Notes on a minibinder for fumarate hydratase

A tryptophan on one of the target's strands is the bulkiest residue of this site, which also takes in loops bearing valine, leucine and glycine, along with a few charged side chains. The target is fumarate hydratase from Sphingobacteriaceae, possibly a single domain of it, and the binder is a 78-residue minibinder. All structures and binding effects here come from computation, and none is an experimental finding.

Target sequence: MKFKANIYYLLFLGAIFLSACTFNKKEQAGGVDFLQGKWSEDSVENKNQLVSYQQYHITFTCDSFYLNIQTHSSVNLNGGACYDTKEWQEFAKGYYTLVNDTLKLEGNFVNKTYKYKPEGSCYRVGKYEEKFILNDKADGLINIKSLQKGLVHQLIRKEKLVCSSNTNN

Starting binder: DILDELESLEDFMSPRSRRIFRRALRRLARAGGSLDDPRDFLAFLQDMAASGFHLGPEGFRRFQEMLERNPRYLRRRR

Structure prediction before any mutation:
Amino acid sequence: MKFKANIYYLLFLGAIFLSACTFNKKEQAGGVDFLQGKWSEDSVENKNQLVSYQQYHITFTCDSFYLNIQTHSSVNLNGGACYDTKEWQEFAKGYYTLVNDTLKLEGNFVNKTYKYKPEGSCYRVGKYEEKFILNDKADGLINIKSLQKGLVHQLIRKEKLVCSSNTNN
Amino acid sequence: DILDELESLEDFMSPRSRRIFRRALRRLARAGGSLDDPRDFLAFLQDMAASGFHLGPEGFRRFQEMLERNPRYLRRRR
């Protein structure tokens, strides 16, 4: 059993996963069509007047989210290798729900390839949870206000996505 | 109270950094500034950083969490 057989097995597993998504149409029916896509927060104006600011980049696909948080700090107060610059990135993934106007993201902080981070890794590890009030806007533009932080993130859709199970039917 | 939250970080400061922190607080007070004013707070942090203040990784993570609880220092343009 050489490497070649494992490659074919992985390709079959990939195909099975796509078929499984097709057969899980209830998850798609519970999903939020207008959210499907890659969303980015544009540049923050007057950033020199802020202690720090964060830019969110969120991909919603089916019932899942993939989050990148880019943090920019006006000062560097750390003394460790992890925070040796004024900029760093954090990543999280999990599942979302939207009930009325409340968007809930629930998952975990992960590494830059969206795989689990072990304890002792740089930046945040463990559970990620955040709730937002979502305001409907023009096509491709939403505002989400963090309930925990009070910050508003204006997100622009950079790429529209469709759950592959719906597309393949 | 922002001052109480900052003082809770003293456990993560070296004796030297603690002295820098307290000196920066005195300079802020002499200048008539307030930690509740975001511009004064930024200047206070810059003063500490220029003086060689630093926190370890755990202290800095707690400091970032404190900022997230105090959005007036993280205001985004709308």
């Amino acid at each position: 059993m050489k490497f070649k057989a494992n490659i074919y097995y992985l390709l079959f597993l990939g195909a099975i996963f796509l078929s499984a998504c097709t057969f899980n149409k209830k998850e798609q029916a519970g999903g939020v069509d207008f959210l499907q896509g890659k969303w980015s927060e544009d540049s923050v104006e007057n950033k020199n007047q802020l202690v720090s600011y964060q830019q969110y980049h969120i991909t919603f696909t089916c019932d899942s989210f993939y989050l990148n948080i880019q943090t920019h700090s006006s000062v560097n107060l750390n003394g460790g290798a992890c925070y040796d610059t004024k900029e760093w990135q954090e990543f999280a993934k999990g599942y979302y729900t939207l009930v009325n106007d409340t968007l809930k993201l629930e998952g975990n902080f992960v590494n830059k390839t969206y795989k689990y981070k072990p304890e002792g890794s740089c930046y945040r590890v463990g559970k990620y949870e955040e709730k937002f009030i979502l305001n409907d806007k023009a096509d491709g533009l939403i505002n989400i206000k963090s309930l925990q932080k009070g910050l508003v993130h204006q997100l622009i859709r950079k790429e529209k996505l469709v759950c592959s199970s719906n597309t393949n039917n | 109270d922002i001052l109480d939250e900052l003082e809770s970080l003293e456990d993560f400061m070296s004796p030297r950094s603690r002295r820098i922190f307290r000196r920066a607080l005195r300079r802020l007070a002499r200048a008539g500034g307030s930690l509740d004013d975001p511009r004064d707070f930024l200047a206070f942090l810059q003063d500490m950083a220029a003086s060689g203040f630093h926190l370890g990784p755990e202290g800095f993570r707690r400091f970032q969490e404190m900022l997230e609880r105090n959005p007036r220092y993280l205001r985004r343009r709308r």

At the start, the binder's third helix lays Phe41, Leu42 and Leu45 against target Val51. The following loop runs beside target Leu77 to Gly79, the fourth helix faces target Trp88 and Arg124, and the tail reaches target Val51, Ser52 and Leu151. Each trial is compared with the baseline, the best design so far.

Trial 1 changes Phe60 to Tyr and Tyr73 to Arg, and is predicted to be worse than the baseline. Binder Phe60, in the fourth helix, sits against target Leu77, Tyr83 and Trp88, while Tyr73 in the tail covers target Val51 and hydrogen-bonds to it, backbone to backbone. The variant has no reliable placement on the target. Adding polarity at either hydrophobic contact could be responsible. Both changes are dropped.

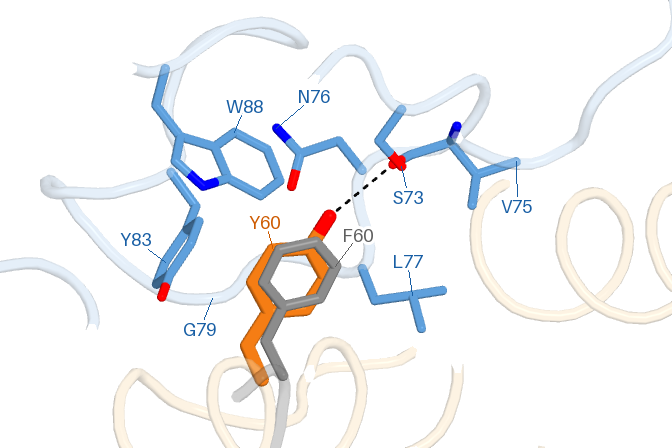
Phe60 to Tyr near target Leu77, Tyr83 and Trp88, with the old side chain gray, the new one orange and target residues blue. Throughout, dashed lines are the polar contacts of just the one model drawn; the discussion ignores those that don't recur across predictions.

Trial 2 is His54 to Met, and the predicted strength of binding shrinks. His54, in the binder's loop after the third helix, rests on target Asn78. With methionine, the position of the binder becomes uncertain. A polar side chain may suit the asparagine's amide better than a greasy one does. His54 stays.

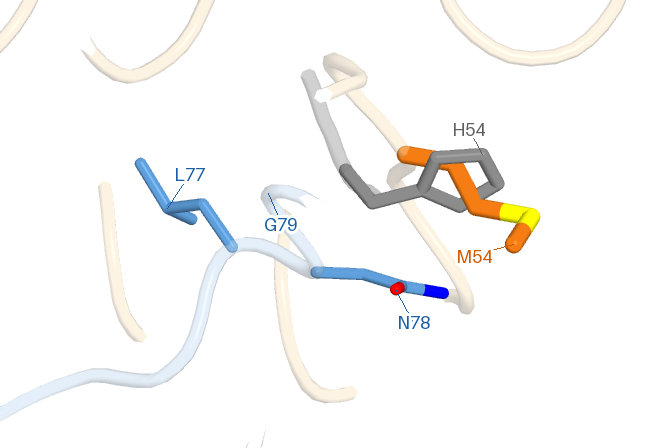
His54 to Met beside target Leu77, Asn78 and Gly79.

In trial 3, Leu74 to Met stabilizes the modelled complex. Leu74 in the binder's tail touches target Ser52 and Leu151. Methionine keeps these and also reaches target Gln54, probably because its unbranched chain extends farther along the strand. Elsewhere, binder Gly56 gains a backbone hydrogen bond with target Asn78, and binder Gln46 leaves target Val75. Met74 enters the baseline.

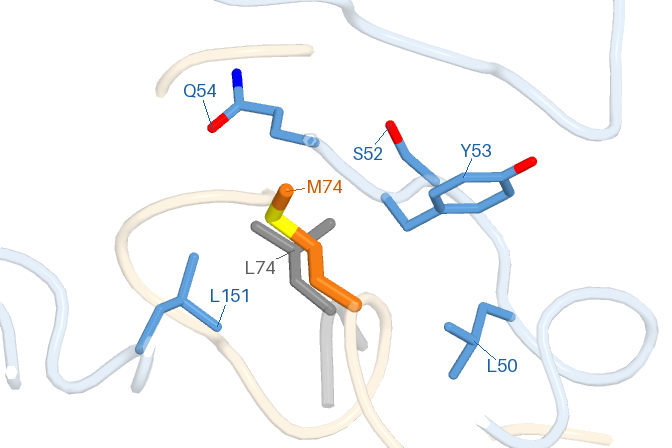
Leu74 to Met among target Ser52, Tyr53, Gln54 and Leu151.

If the binder takes Tyr73 to Trp and Arg75 to Val, as in trial 4, it is expected to bind far less strongly. Binder Tyr73 has its backbone bond and side-chain contact with target Val51, whereas tryptophan only grazes Leu50 and Val51. Binder Arg75 hydrogen-bonds to the backbone of target Gly150 and leans on Leu151, whereas valine merely brushes Leu50. Backbone bonds from binder Leu55 and Gly56 to target Asn78 also vanish. The larger ring may fit poorly, and valine has no side-chain donor, but their effects cannot be separated. Neither is kept.

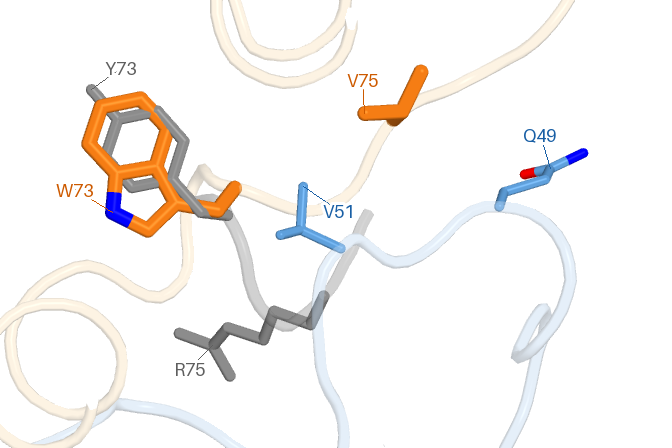
Arg75 to Val and Tyr73 to Trp near target Gln49 and Val51, with the old binder laid onto the new pose.

Trial 5, Phe60 to His with Arg61 to Lys, is predicted to be better than the baseline. In the fourth helix, histidine retains the phenylalanine's contacts with target Gly79, Tyr83 and Trp88 but gives up Leu77. Position 61 stays marginal, with arginine skimming target Tyr83 and Tyr123 and lysine skimming Tyr83 and Arg124. Binder Arg75 also slips off target Leu151. The smaller ring may sit comfortably beside the target's aromatics, but these contacts do not explain the gain. Both changes carry forward.

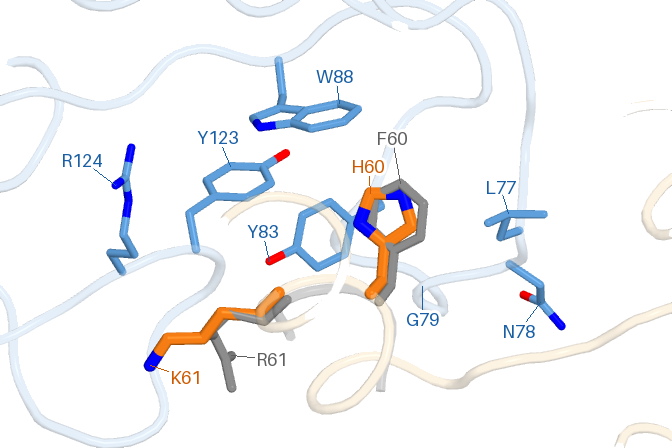
Phe60 to His and Arg61 to Lys near target Gly79, Tyr83, Trp88 and Arg124.

For the trial 6 variant, Phe41 to Ile with Arg76 to Ala, computed binding strength falls sharply. Binder Phe41 is part of the hydrophobic cluster around target Val51, while Arg76 in the tail has no lasting partner on the target. The variant finds no dependable binding position. Loss of the aromatic ring is the more obvious suspect, although this pairing cannot establish it. The baseline stands.

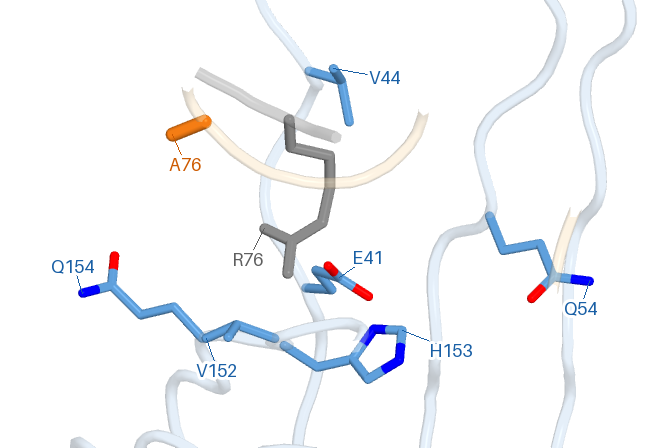
Arg76 to Ala near target Glu41, Val44 and Val152, with the variant laid onto the earlier design's pose.

Trial 7 combines His60 to Phe with Met74 to Arg, and greatly destabilizes the predicted complex. Binder His60 lies against target Gly79, Tyr83 and Trp88, and Met74 now spans target Ser52, Tyr53, Gln54 and Leu151. No trustworthy arrangement emerges for the variant. Since earlier baselines accommodate Phe60, a charge beside target Leu151 seems the likelier problem, though it is not tested alone. Both changes are discarded.

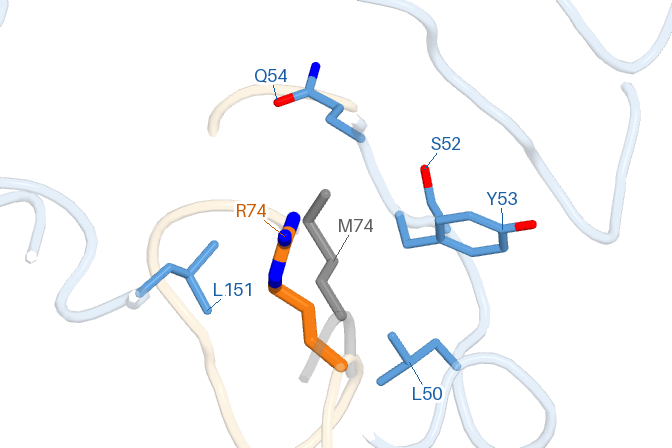
Met74 to Arg among target Ser52, Tyr53, Gln54 and Leu151.

With Arg75 to Gln in trial 8, the binder is expected to hold the target more strongly. By this stage the tail's arginine makes only glancing contact with target Leu50. Glutamine settles against target Leu151 and Val152 and hydrogen-bonds to the Val152 backbone, suggesting that a shorter, neutral amide is well matched to this strand. Binder Glu65 also meets target Arg124, while binder Glu68 comes close to the like charge of target Glu90. Gln75 joins the baseline.

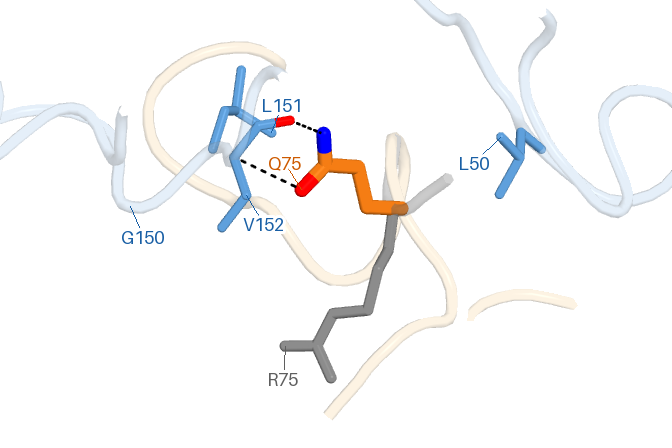
Arg75 to Gln beside target Leu50, Gly150, Leu151 and Val152.

Trial 9, Tyr73 to Phe, is predicted to be about equivalent to the baseline. Either residue in the binder's tail covers target Val51 and forms the same backbone hydrogen bond with it. The hydroxyl therefore appears to add little. Tyr73 is retained.

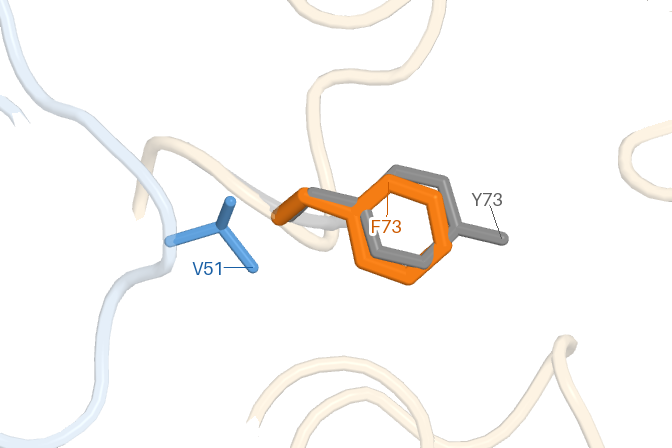
Tyr73 to Phe against target Val51.

For His54 to Arg, trial 10, the computed strength of binding persists at about the same level. Arginine in this binder loop lies against target Asn78 as histidine does, and binder Lys61 picks up target Tyr123. Taken with the methionine result, this suggests that the position prefers a side chain able to hydrogen-bond, although only packing is seen. The baseline keeps His54.

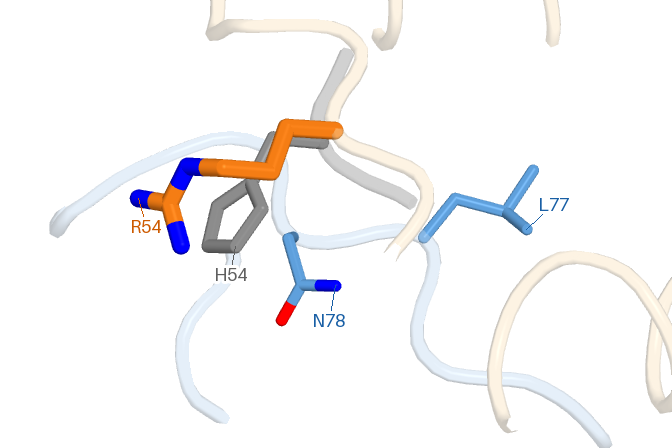
His54 to Arg beside target Leu77 and Asn78.

In trial 11, Glu65 to Asp with Pro71 to Tyr severely destabilizes the modelled complex. Binder Glu65, in the fourth helix, touches target Arg124, and Pro71, at the start of the tail, fits against target Gly150 and Leu151. The variant cannot be placed with confidence. Aspartate has less reach and favors a helix less, while tyrosine adds bulk and removes proline's backbone restraint, so either could matter. Neither is adopted.

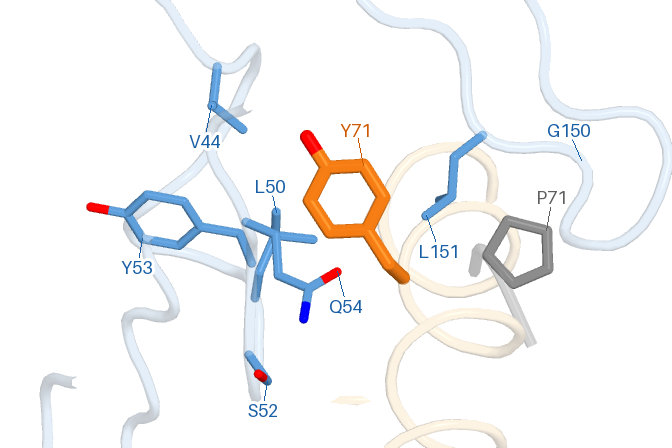
Pro71 to Tyr near target Leu50, Gly150 and Leu151.

Given Gly56 to Arg and Arg76 to Pro in trial 12, the binder is predicted to bind more strongly. Loop position 56 remains peripheral, as glycine grazes target Asn78 and Gly79 and arginine grazes only Gly79. In the tail, Arg76 currently touches target Asn46 and Leu50, and proline instead meets Glu45 and Leu50. Proline may stiffen the tail in a useful shape, but the gain belongs to the pair. Both enter the baseline.

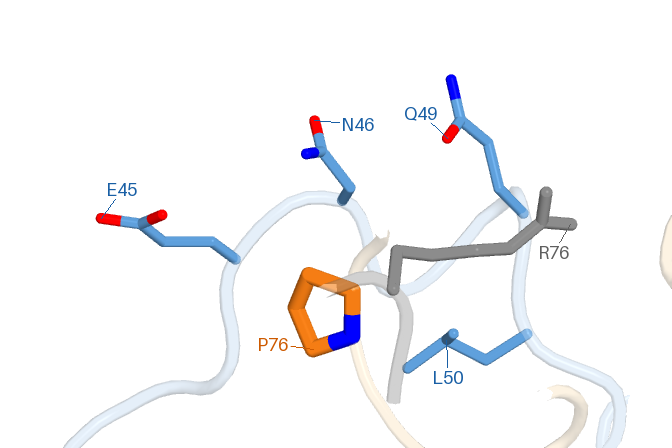
Arg76 to Pro near target Glu45, Asn46, Gln49 and Leu50.

Trial 13, Ala49 to Lys with Lys61 to Arg, is computed to be worse than the baseline. Ala49, in the binder's third helix, hardly reaches target Asn76 and Leu77. Lysine contacts target Val75 and Asn76 and hydrogen-bonds to the Asn76 backbone. Position 61 touches target Arg124 either way. Binder His60 gains target Asn78, but binder Leu45, His54 and Pro57 lose target Val51, Asn78 and Gly79, respectively. The new contacts may come at the cost of shifting an established fit. Both changes are left out.

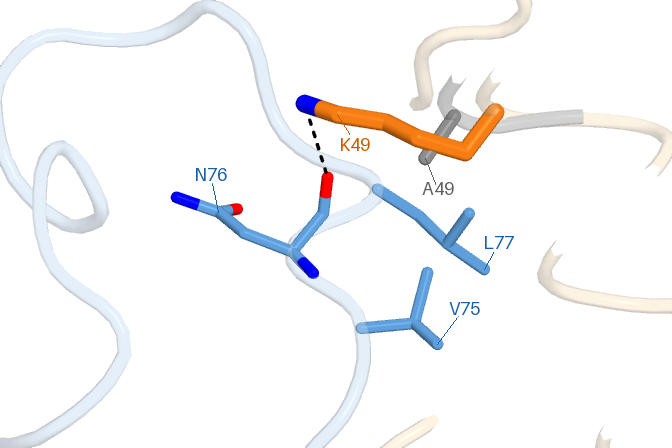
Ala49 to Lys beside target Val75, Asn76 and Leu77.

With Glu68 to Ala, trial 14, predicted binding strength drops steeply. Glu68, in the binder's fourth helix, forms salt bridges with target Arg124 and Lys149 and a hydrogen bond to target Gln54. Alanine keeps only a faint touch on Lys149. Binder Lys61 and Glu65 also lose target Arg124, and binder Pro71 loses target Gly150. The carboxylate appears to anchor this region, outweighing any repulsion from target Glu90. Glu68 stays.

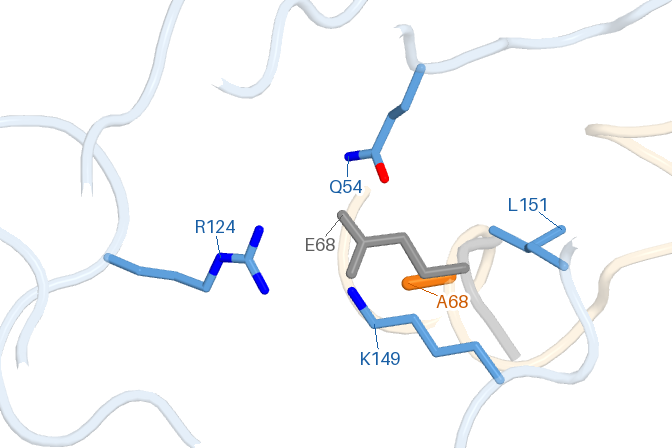
Glu68 to Ala near target Gln54, Arg124 and Lys149.

In trial 15, Gln75 to Leu strongly destabilizes the computed complex. Binder Gln75 lies along target Leu151 and Val152 and bonds to the Val152 backbone. Leucine, similar in size but nonpolar, only skims target Leu50 and Leu151. Binder Lys61 moves from target Arg124 to Tyr123, bonding to its backbone, and binder Gln64 bonds to target Glu90, but these do not compensate. The amide's hydrogen bond probably holds this part of the tail in place. Gln75 is retained.

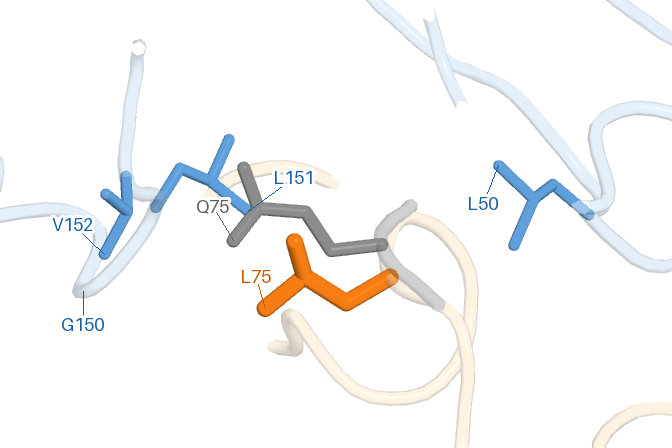
Gln75 to Leu beside target Leu50, Gly150, Leu151 and Val152.

The best design comes from trial 12 and carries Gly56 to Arg, Phe60 to His, Arg61 to Lys, Leu74 to Met, Arg75 to Gln and Arg76 to Pro. It is predicted to be far better than the start, with a confidently modelled interface.

Final binder: DILDELESLEDFMSPRSRRIFRRALRRLARAGGSLDDPRDFLAFLQDMAASGFHLRPEGHKRFQEMLERNPRYMQPRR

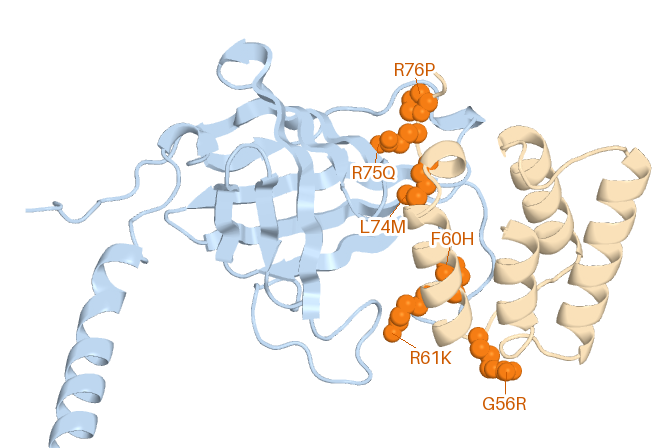
The whole final complex, with the target pale blue, the binder pale orange and side chains that differ from the start shown as orange spheres.

The predictions favor a binder that surrounds target Val51 with hydrophobic residues, here Phe41, Leu42, Leu45, Leu67 and either Tyr or Phe at 73, and covers target Leu77 with Phe53 and Phe63. Backbone hydrogen bonds from binder Leu55 and Tyr73 accompany that packing. The clearest preferences are for glutamate at binder position 68, facing target Gln54, Arg124 and Lys149, for flexible, nonpolar methionine at 74, and for glutamine at 75 to bond to the target Val152 backbone. Histidine or arginine suits position 54. His60 with Lys61, and Arg56 with Pro76, are favored as pairs.

The predictions argue against Met54, Ala68 and Leu75 in the binder. With less certainty, because each change comes with another, they also discourage removing Phe41 or Pro71, placing arginine or tryptophan at 73, putting arginine at 74, and adding lysine at 49.